The target is a DUF5615 family PIN-like protein from Halobacteria. The binding site lies near its C-terminus, on a surface of helix, loop and strand, and the binder is an 80-residue minibinder.

Target sequence: MARVQFLADEHIPGPFLTAVDSLGYEVLRVKDEFSEGTADRRLLEFGRETGRVVLTCDTRFTIVDNDIVTDHGGVIYADQAFLQTNPEDAANGIDRIATTMPADEIIENEFYLSDWV

Starting binder: MEKLRRRLAELRKEFPEDFQKRLPGFFDDVIEKMEKNGGKPLSHDDIKALYKKHFGSLPSSNPLIRPEIISRVMYLNRKN

The two are predicted to dock like this:
């Protein structure tokens, strides 16, 4: 089976993404794939369409215009300071989510990295 | 809520027997709190608090503790 893939929000630190990549995960960065100002709803839709879990530091990421977007490929919330100071431990937490959770329970689900590190 | 009870009972069977003894109490509290709140899904903070009550700690720093239980309950209670 293909490994879980990710879409990283602009605020996700580079050293953490390098650590995730070194564990064998494909990560697309929003800043590389989308123009500035692309709406969060579009990013969530892209994640669903492409089977990518969104990585973000904004726990309100799924709240758009007072709606909750649920039709996404999964979202992982992380604390930016933790990602900056503990990139390898954070990447190991990502790996634990990806290898522990049933695939059908990642889609449309929300994860808090702090539970896994 | 009857569907959620069934799914939680199935989830319990996925874990080692030693761990299983604490799950029914945790699951009952999740359901009870949801019922007191009109059947609405619990917040992440609520689920963490109930987890800590029953397991004595949060799973975040100990790989022997099962963080997937928090995420599985988050998923199941939202799909109820």
């Amino acid at each position: 089976m293909a490994r879980v893939q990710f879409l990283a929000d602009e605020h996700i630190p580079g050293p953490f993404l390098t650590a995730v990549d070194s564990l064998g995960y494909e990560v697309l960065r929003v800043k590389d794939e989308f123009s500035e100002g692309t709406a969060d709803r579009r990013l969530l839709e892209f994640g669903r369409e492409t089977g990518r879990v969104v990585l973000t530091c904004d726990t309100r990421f799924t709240i758009v215009d007072n709606d909750i977007v649920t039709d996404h490929g999964g979202v992982i919330y992380a604390d930016q300071a933790f990602l900056q100071t503990n990139p390898e431990d954070a990447a190991n937490g990502i790996d634990r989510i990806a290898t522990t959770m049933p695939a059908d329970e990642i889609i449309e689900n929300e994860f808090y990295l702090s539970d896994w590190v | 809520m009857e569907k959620l009870r069934r799914r939680l009972a199935e989830l319990r069977k996925e874990f080692p027997e030693d761990f299983q003894k604490r799950l029914p109490g945790f699951f009952d509290d999740v359901i009870e709190k949801m019922e007191k709140n009109g059947g609405k899904p619990l917040s992440h903070d609520d689920i963490k608090a109930l987890y800590k009550k029953h397991f004595g700690s949060l799973p975040s720093s100990n790989p022997l503790i099962r963080p997937e239980i928090i995420s599985r309950v988050m998923y199941l209670n939202r799909k109820n």

Every structure here, and every gain, loss or tie in binding, is computed rather than measured. Each design is built from the running best and compared with it. Substitutions are always in the binder, and residues numbered above 80 always belong to the target.

Problem 1. Binder S71 rests against target M101 and F111 and hydrogen-bonds to W116, while Y75 lies against E105 and N109. Is predicted binding worse or better with S71Q and Y75K?

Solution. Most likely neither, so the starting binder stays. Q71 keeps F111 and hydrogen-bonds to D115, and K75 pairs with E105 and bonds to the D104 backbone. These gains may be offset as binder R72 leaves M101 and P102 and R78 loses its salt bridge to E110.

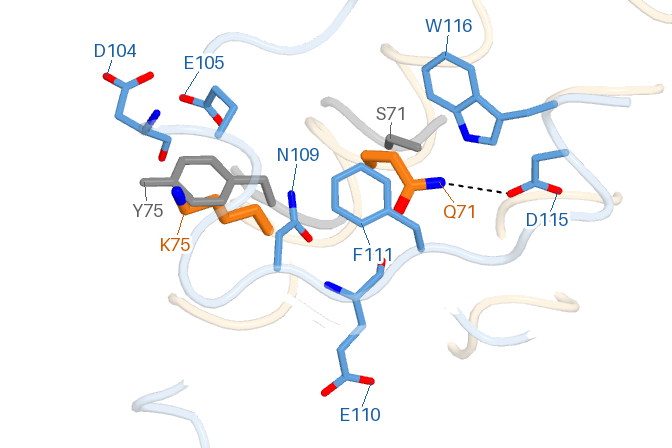
S71Q and Y75K near target D104, E105, F111 and D115, with old side chains gray, new ones orange and target residues blue. These views use one predicted model apiece and draw its polar contacts as dashes; the discussion ignores those that don't recur across predictions.

Problem 2. Binder P63, in a loop, has no lasting target contact, while P67 in helix 4 sits against W116. Do P63L and P67F make the binder less effective in the prediction?

Solution. Yes, far less effective, and no reliable complex emerges. The prolines may shape the start of helix 4, or phenylalanine may be too bulky beside W116.

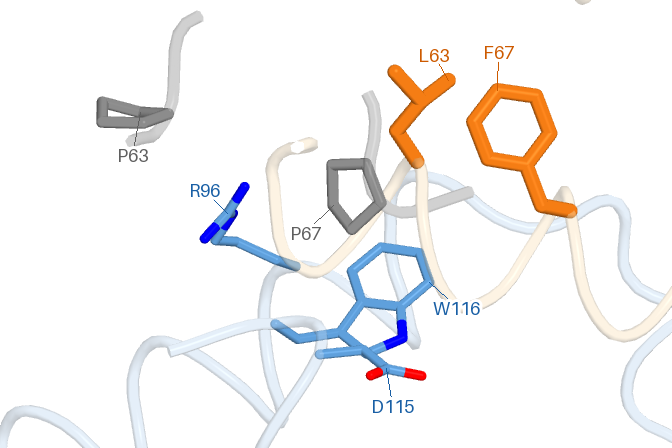
P63L and P67F overlaid on the earlier pose, with target R96, D115 and W116.

Problem 3. Binder loop residue N62 grazes R96, while R72 lies across M101 and P102 and forms a salt bridge with E105. With N62Y and R72E, is the predicted binder stronger or weaker?

Solution. Much weaker, with no dependable placement on the target. Glutamate at 72 would face the like charge of E105, a plausible cause, though N62Y may contribute.

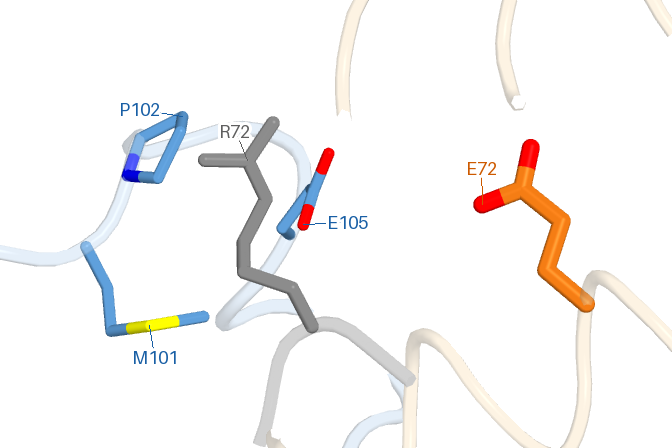
R72E overlaid on the earlier pose, with target M101, P102 and E105.

Problem 4. Binder S71 contacts M101, F111 and W116, while the terminal N80 has no regular partner. Is the S71Q, N80Q design worth synthesizing for tighter binding?

Solution. Probably not; predicted binding looks unchanged. Q71 hydrogen-bonds to N109 and the E110 backbone, and Q80 stays free. Binder E68 loses W116 and R72 loses M101 and P102, so the design seems to trade packing for polar bonds.

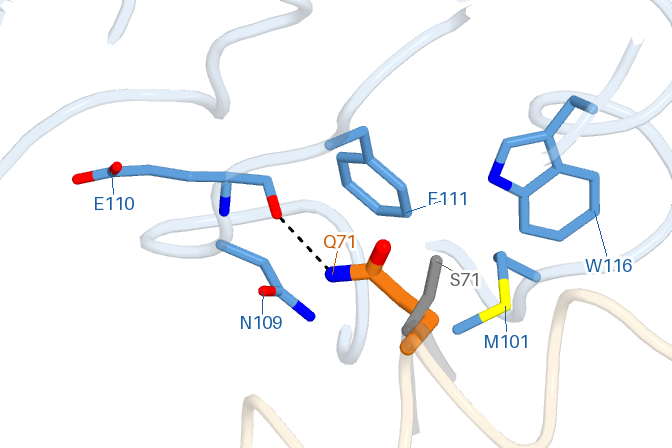
S71Q among target M101, N109, E110, F111 and W116.

Problem 5. In helix 4, binder E68 lies against T100 and W116, and R78 packs and pairs with E110. Do E68Y and R78K give a weaker or stronger predicted partner?

Solution. Much stronger, it appears, and this becomes the running best. Y68 rests on M101, and K78 keeps the E110 salt bridge. Binder L64 now meets R96 and W116 and R66 pairs with D115, although the I70 contact with D115 and the S71 bond to W116 go. Removing an acid from a partly nonpolar patch on an acidic surface plausibly helps, but neither substitution is tested alone.

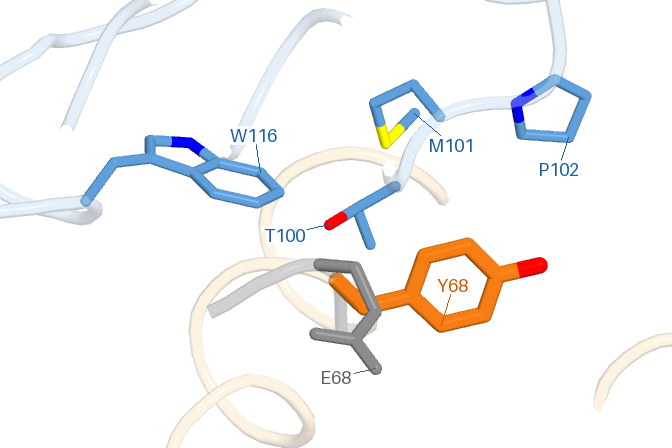
E68Y beside target T100, M101, P102 and W116.

Problem 6. Binder K48 in helix 3 only brushes D115, while K79 in the tail forms a salt bridge with E108. Does predicted binding get worse or better with K48Q and K79Y?

Solution. Much worse, most likely. Q48 still skims D115, and Y79 gives up the salt bridge to lie against target T70. Both substitutions remove a positive charge near a target acid, which may explain the loss.

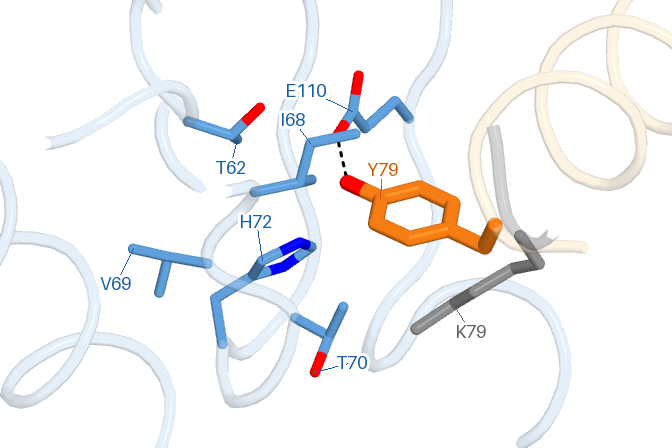
K79Y near target I68, V69, T70 and E110, with the old binder overlaid on the new pose.

Problem 7. Binder L64 leans on R96 and W116, and Y68 on M101. Are L64E and Y68K predicted to make the binder less effective?

Solution. Yes, far less effective. E64 gains a salt bridge with R96 but leaves W116, K68 touches T100, and binder S71 loses M101. An exposed ion pair probably cannot repay the lost nonpolar cover over methionine and tryptophan.

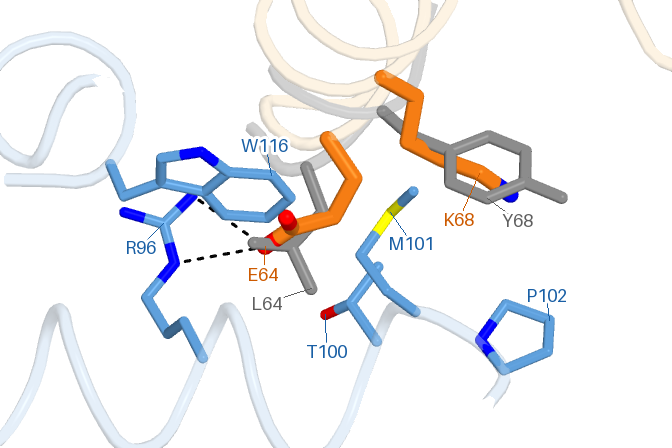
L64E and Y68K with target R96, T100, M101 and W116.

Problem 8. Binder P67 nestles against D115 and W116, while R72 touches M101 and pairs with E105. Which better describes the modelled P67L, R72F design, stronger or weaker?

Solution. Far weaker, and its position on the target is uncertain. Phenylalanine cannot supply the charge that E105 attracts, and leucine may fit poorly in the proline's place. Either could be responsible.

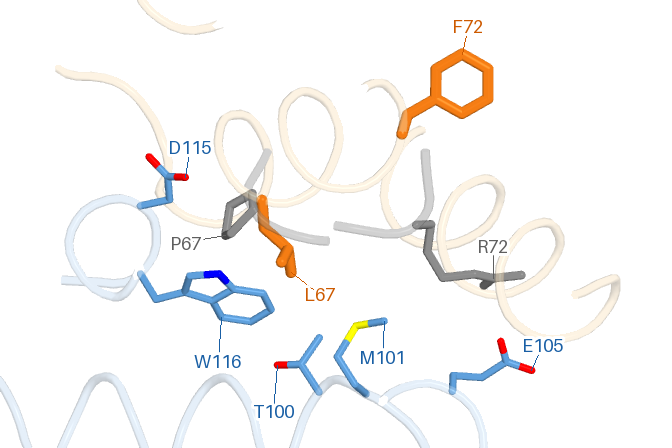
P67L and R72F with target M101, E105, D115 and W116.

Problem 9. Binder S71 touches M101 and F111 and bonds through its backbone to N109, while K79 pairs with E108. Is the S71N, K79R design worth making for tighter binding?

Solution. No, it is predicted to bind worse. N71 bonds to N109 and the E110 backbone and keeps F111, but not M101. R79 touches target T70 and the E108 backbone without forming the salt bridge, so keeping a positive charge may not suffice here.

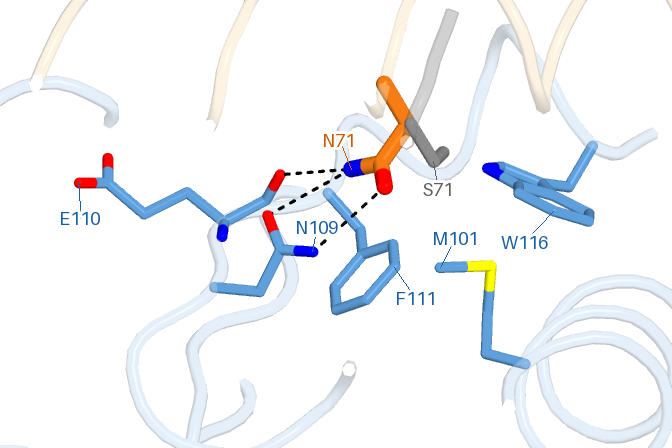
S71N among target M101, N109, E110 and F111.

Problem 10. Binder Y68 and S71 both touch M101, and S71 also meets F111 and N109. Do Y68V and S71Q give a weaker or stronger predicted partner?

Solution. Apparently neither, so the running best stands. V68 only grazes T100, M101 and W116, while Q71 lies against F111 and W116 and bonds to N109 and the E110 backbone. Position 68 may not need a ring, or glutamine may compensate for its loss.

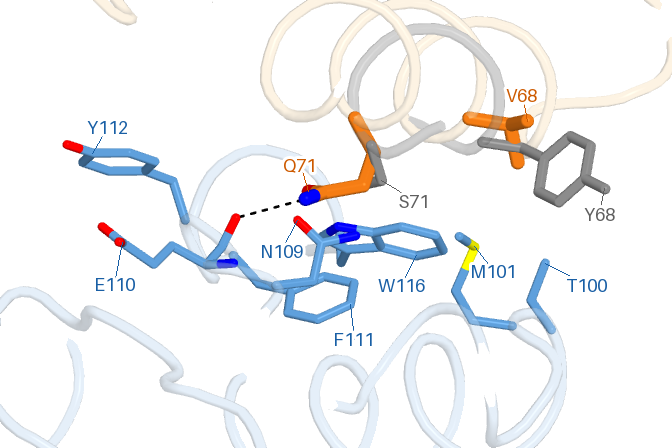
Y68V and S71Q with target T100, M101, N109, F111 and W116.

Problem 11. Binder P67 contacts D115 and W116, and Y75 contacts E105 and N109. Is modelled binding worse or better with P67W and Y75R?

Solution. Much worse, most likely, and the binder sits differently. W67 spreads over M101, N109, F111 and W116 and bonds to the E110 backbone, while R75 finds no lasting partner. The large ring may displace helix 4, so its new contacts need not mean a better fit.

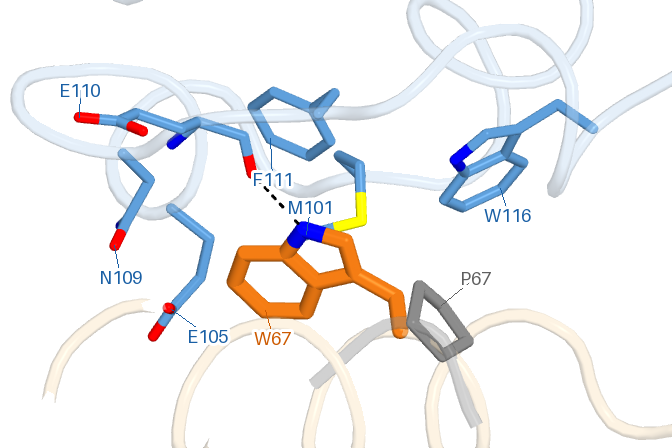
P67W near target M101, N109, F111 and W116, with the old binder overlaid on the new pose.

Problem 12. Binder F19 in helix 2 and N77 in helix 4 have no regular target contact. Do F19Y and N77Q make the binder less effective in the prediction?

Solution. No, more effective, and both are carried forward. Neither new residue engages the target, though binder K79 now also packs against E108. The contacts hardly explain the gain, which may arise within the binder's fold.

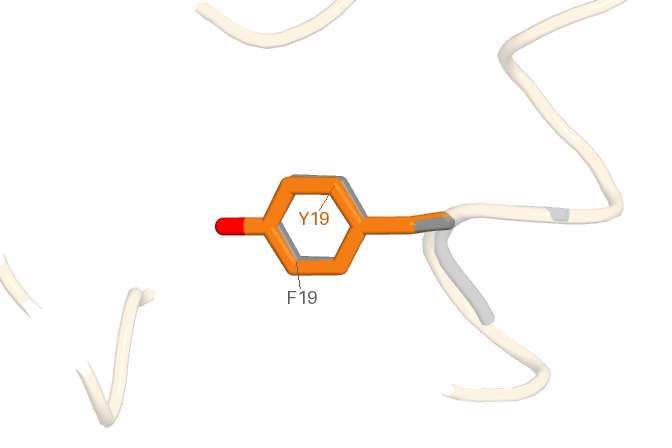
F19Y, with no target residue close enough to draw.

Problem 13. Binder R72 covers M101 and P102 and pairs with E105, while K79 packs and pairs with E108. Is the R72A, K79Y design a stronger or weaker predicted binder?

Solution. A much weaker one. A72 loses hold of the target, and Y79 touches target T70 and hydrogen-bonds to E108. Binder R7 and Y68 step in at E105, but this apparently cannot replace the original salt bridges and the M101 packing lost by A72 and S71.

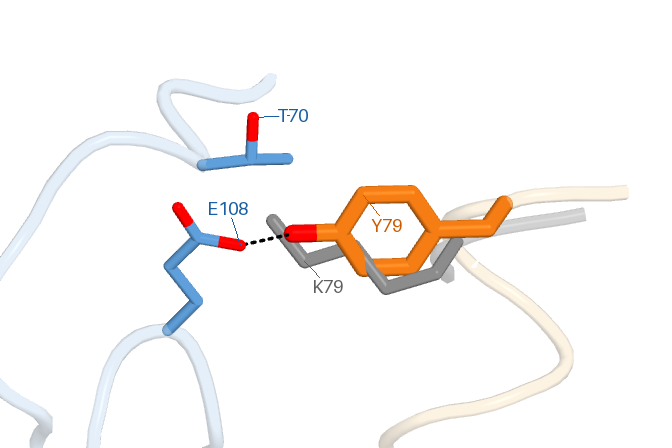
K79Y near target T70 and E108, with the old binder overlaid on the new pose.

Problem 14. Binder R72 contacts M101, P102 and E105, while Y75 lies on E105 and N109 and bonds to the D104 backbone. Are R72H and Y75L worth synthesizing for tighter binding?

Solution. No, the prediction is for worse binding. H72 keeps M101 but offers E105 a hydrogen bond instead of a salt bridge. L75 keeps its packing but has no hydroxyl for D104, and binder K79 loses its packing against E108. Weaker polar pairing is a likely cause.

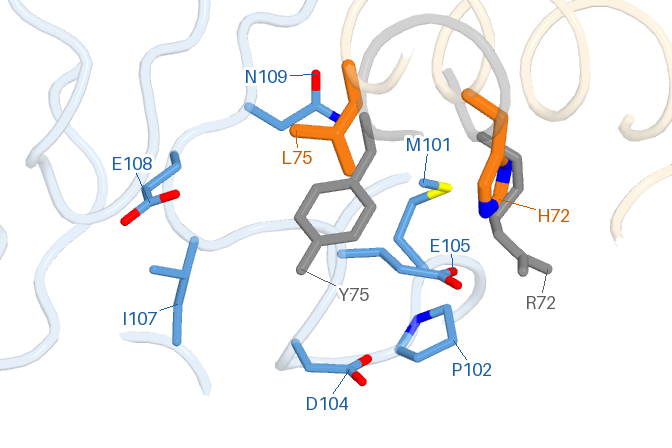
R72H and Y75L with target M101, D104, E105 and N109.

Problem 15. In helix 3, binder H44 rests on Y112 and hydrogen-bonds to D115, which K48 lightly touches. Do H44I and K48N give a weaker or stronger predicted partner?

Solution. Far weaker, it appears, with no trustworthy bound structure. Isoleucine's side chain cannot hydrogen-bond and asparagine has no charge, so helix 3 may lose its grip around D115.

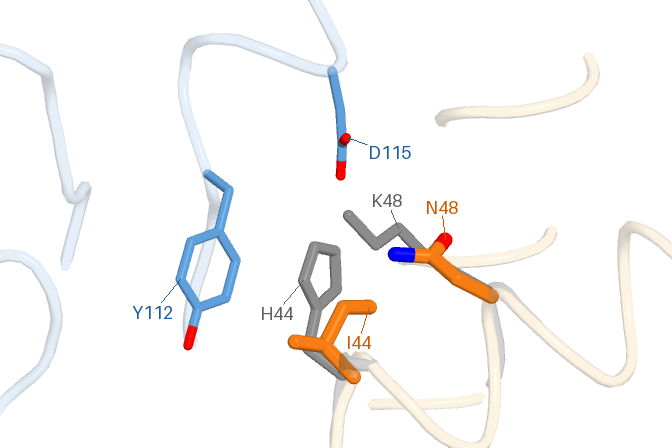
H44I and K48N overlaid on the earlier pose, with target Y112 and D115.

Problem 16. Binder R66 forms a salt bridge with D115, and Y75 contacts D104, E105 and N109. Does predicted binding get worse or better with R66Y and Y75D?

Solution. Worse, most likely. Y66 merely lies against D115, and D75 keeps N109 but brings a negative charge close to E105. Lost attraction and added repulsion probably both matter.

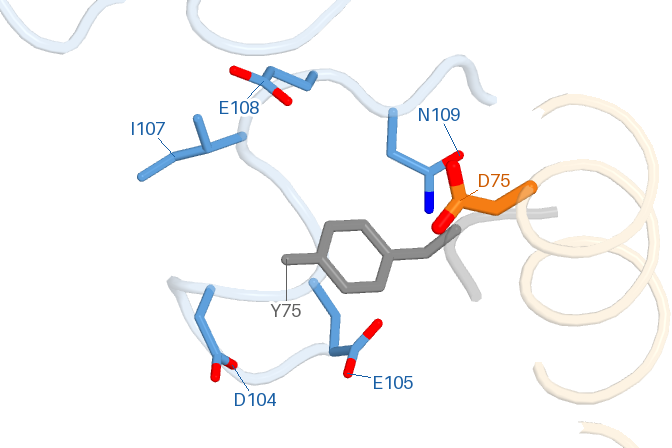
D75, from Y75D, near target D104, E105 and N109.

Problem 17. Binder N37 in helix 2 and I70 in helix 4 make no consistent target contact. Are N37Q and I70V predicted to make the binder less effective?

Solution. No, more effective, and this becomes the running best. Neither new residue engages the target, but binder K48 gains a salt bridge with D115. Meanwhile H44 loses its bond to D115, L64 leaves W116 and Y75 leaves N109. A subtle repositioning may help, though these contacts do not settle the reason.

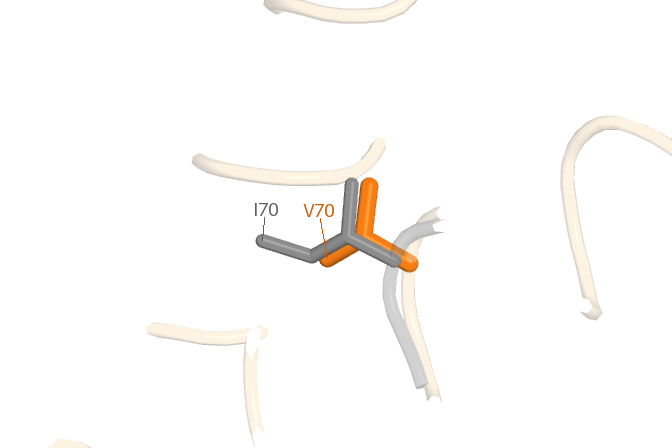
I70V, with no target residue near enough to show.

The best design overall carries F19Y, N37Q, E68Y, I70V, N77Q and R78K. It is predicted to bind far better than the starting binder, and its interface is modelled with confidence.

Final binder: MEKLRRRLAELRKEFPEDYQKRLPGFFDDVIEKMEKQGGKPLSHDDIKALYKKHFGSLPSSNPLIRPYIVSRVMYLQKKN

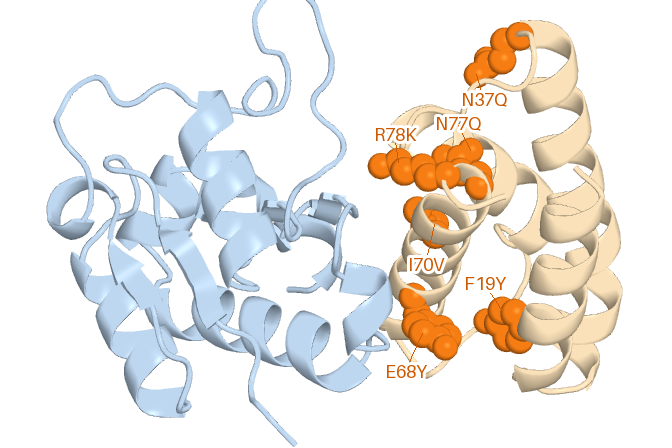
The final complex, with the target pale blue, the binder pale orange and side chains that differ from the start as orange spheres.

The predictions favor positive side chains facing the target's acids: binder K48 and R66 at D115, R72 at E105, K78 at E110 and K79 at E108. Every design that replaces R72 or K79 fares worse, even with arginine at 79, though each also carries a second substitution.

Between these charges, the predictions favor close packing, mostly from helix 4. Binder L64 lies against R96, the compact P67 against D115 and W116, and an uncharged residue at 68, here tyrosine, against T100 and M101. Serine at 71 meets M101 and F111, with glutamine also tolerated. Y75 rests on E105, and H44 from helix 3 rests on Y112.

The predictions argue against bulky replacements for P67, acids near E105, and charged residues at 64 and 68. Conservative substitutions away from the interface are worth exploring, since they can improve predicted binding without touching the target.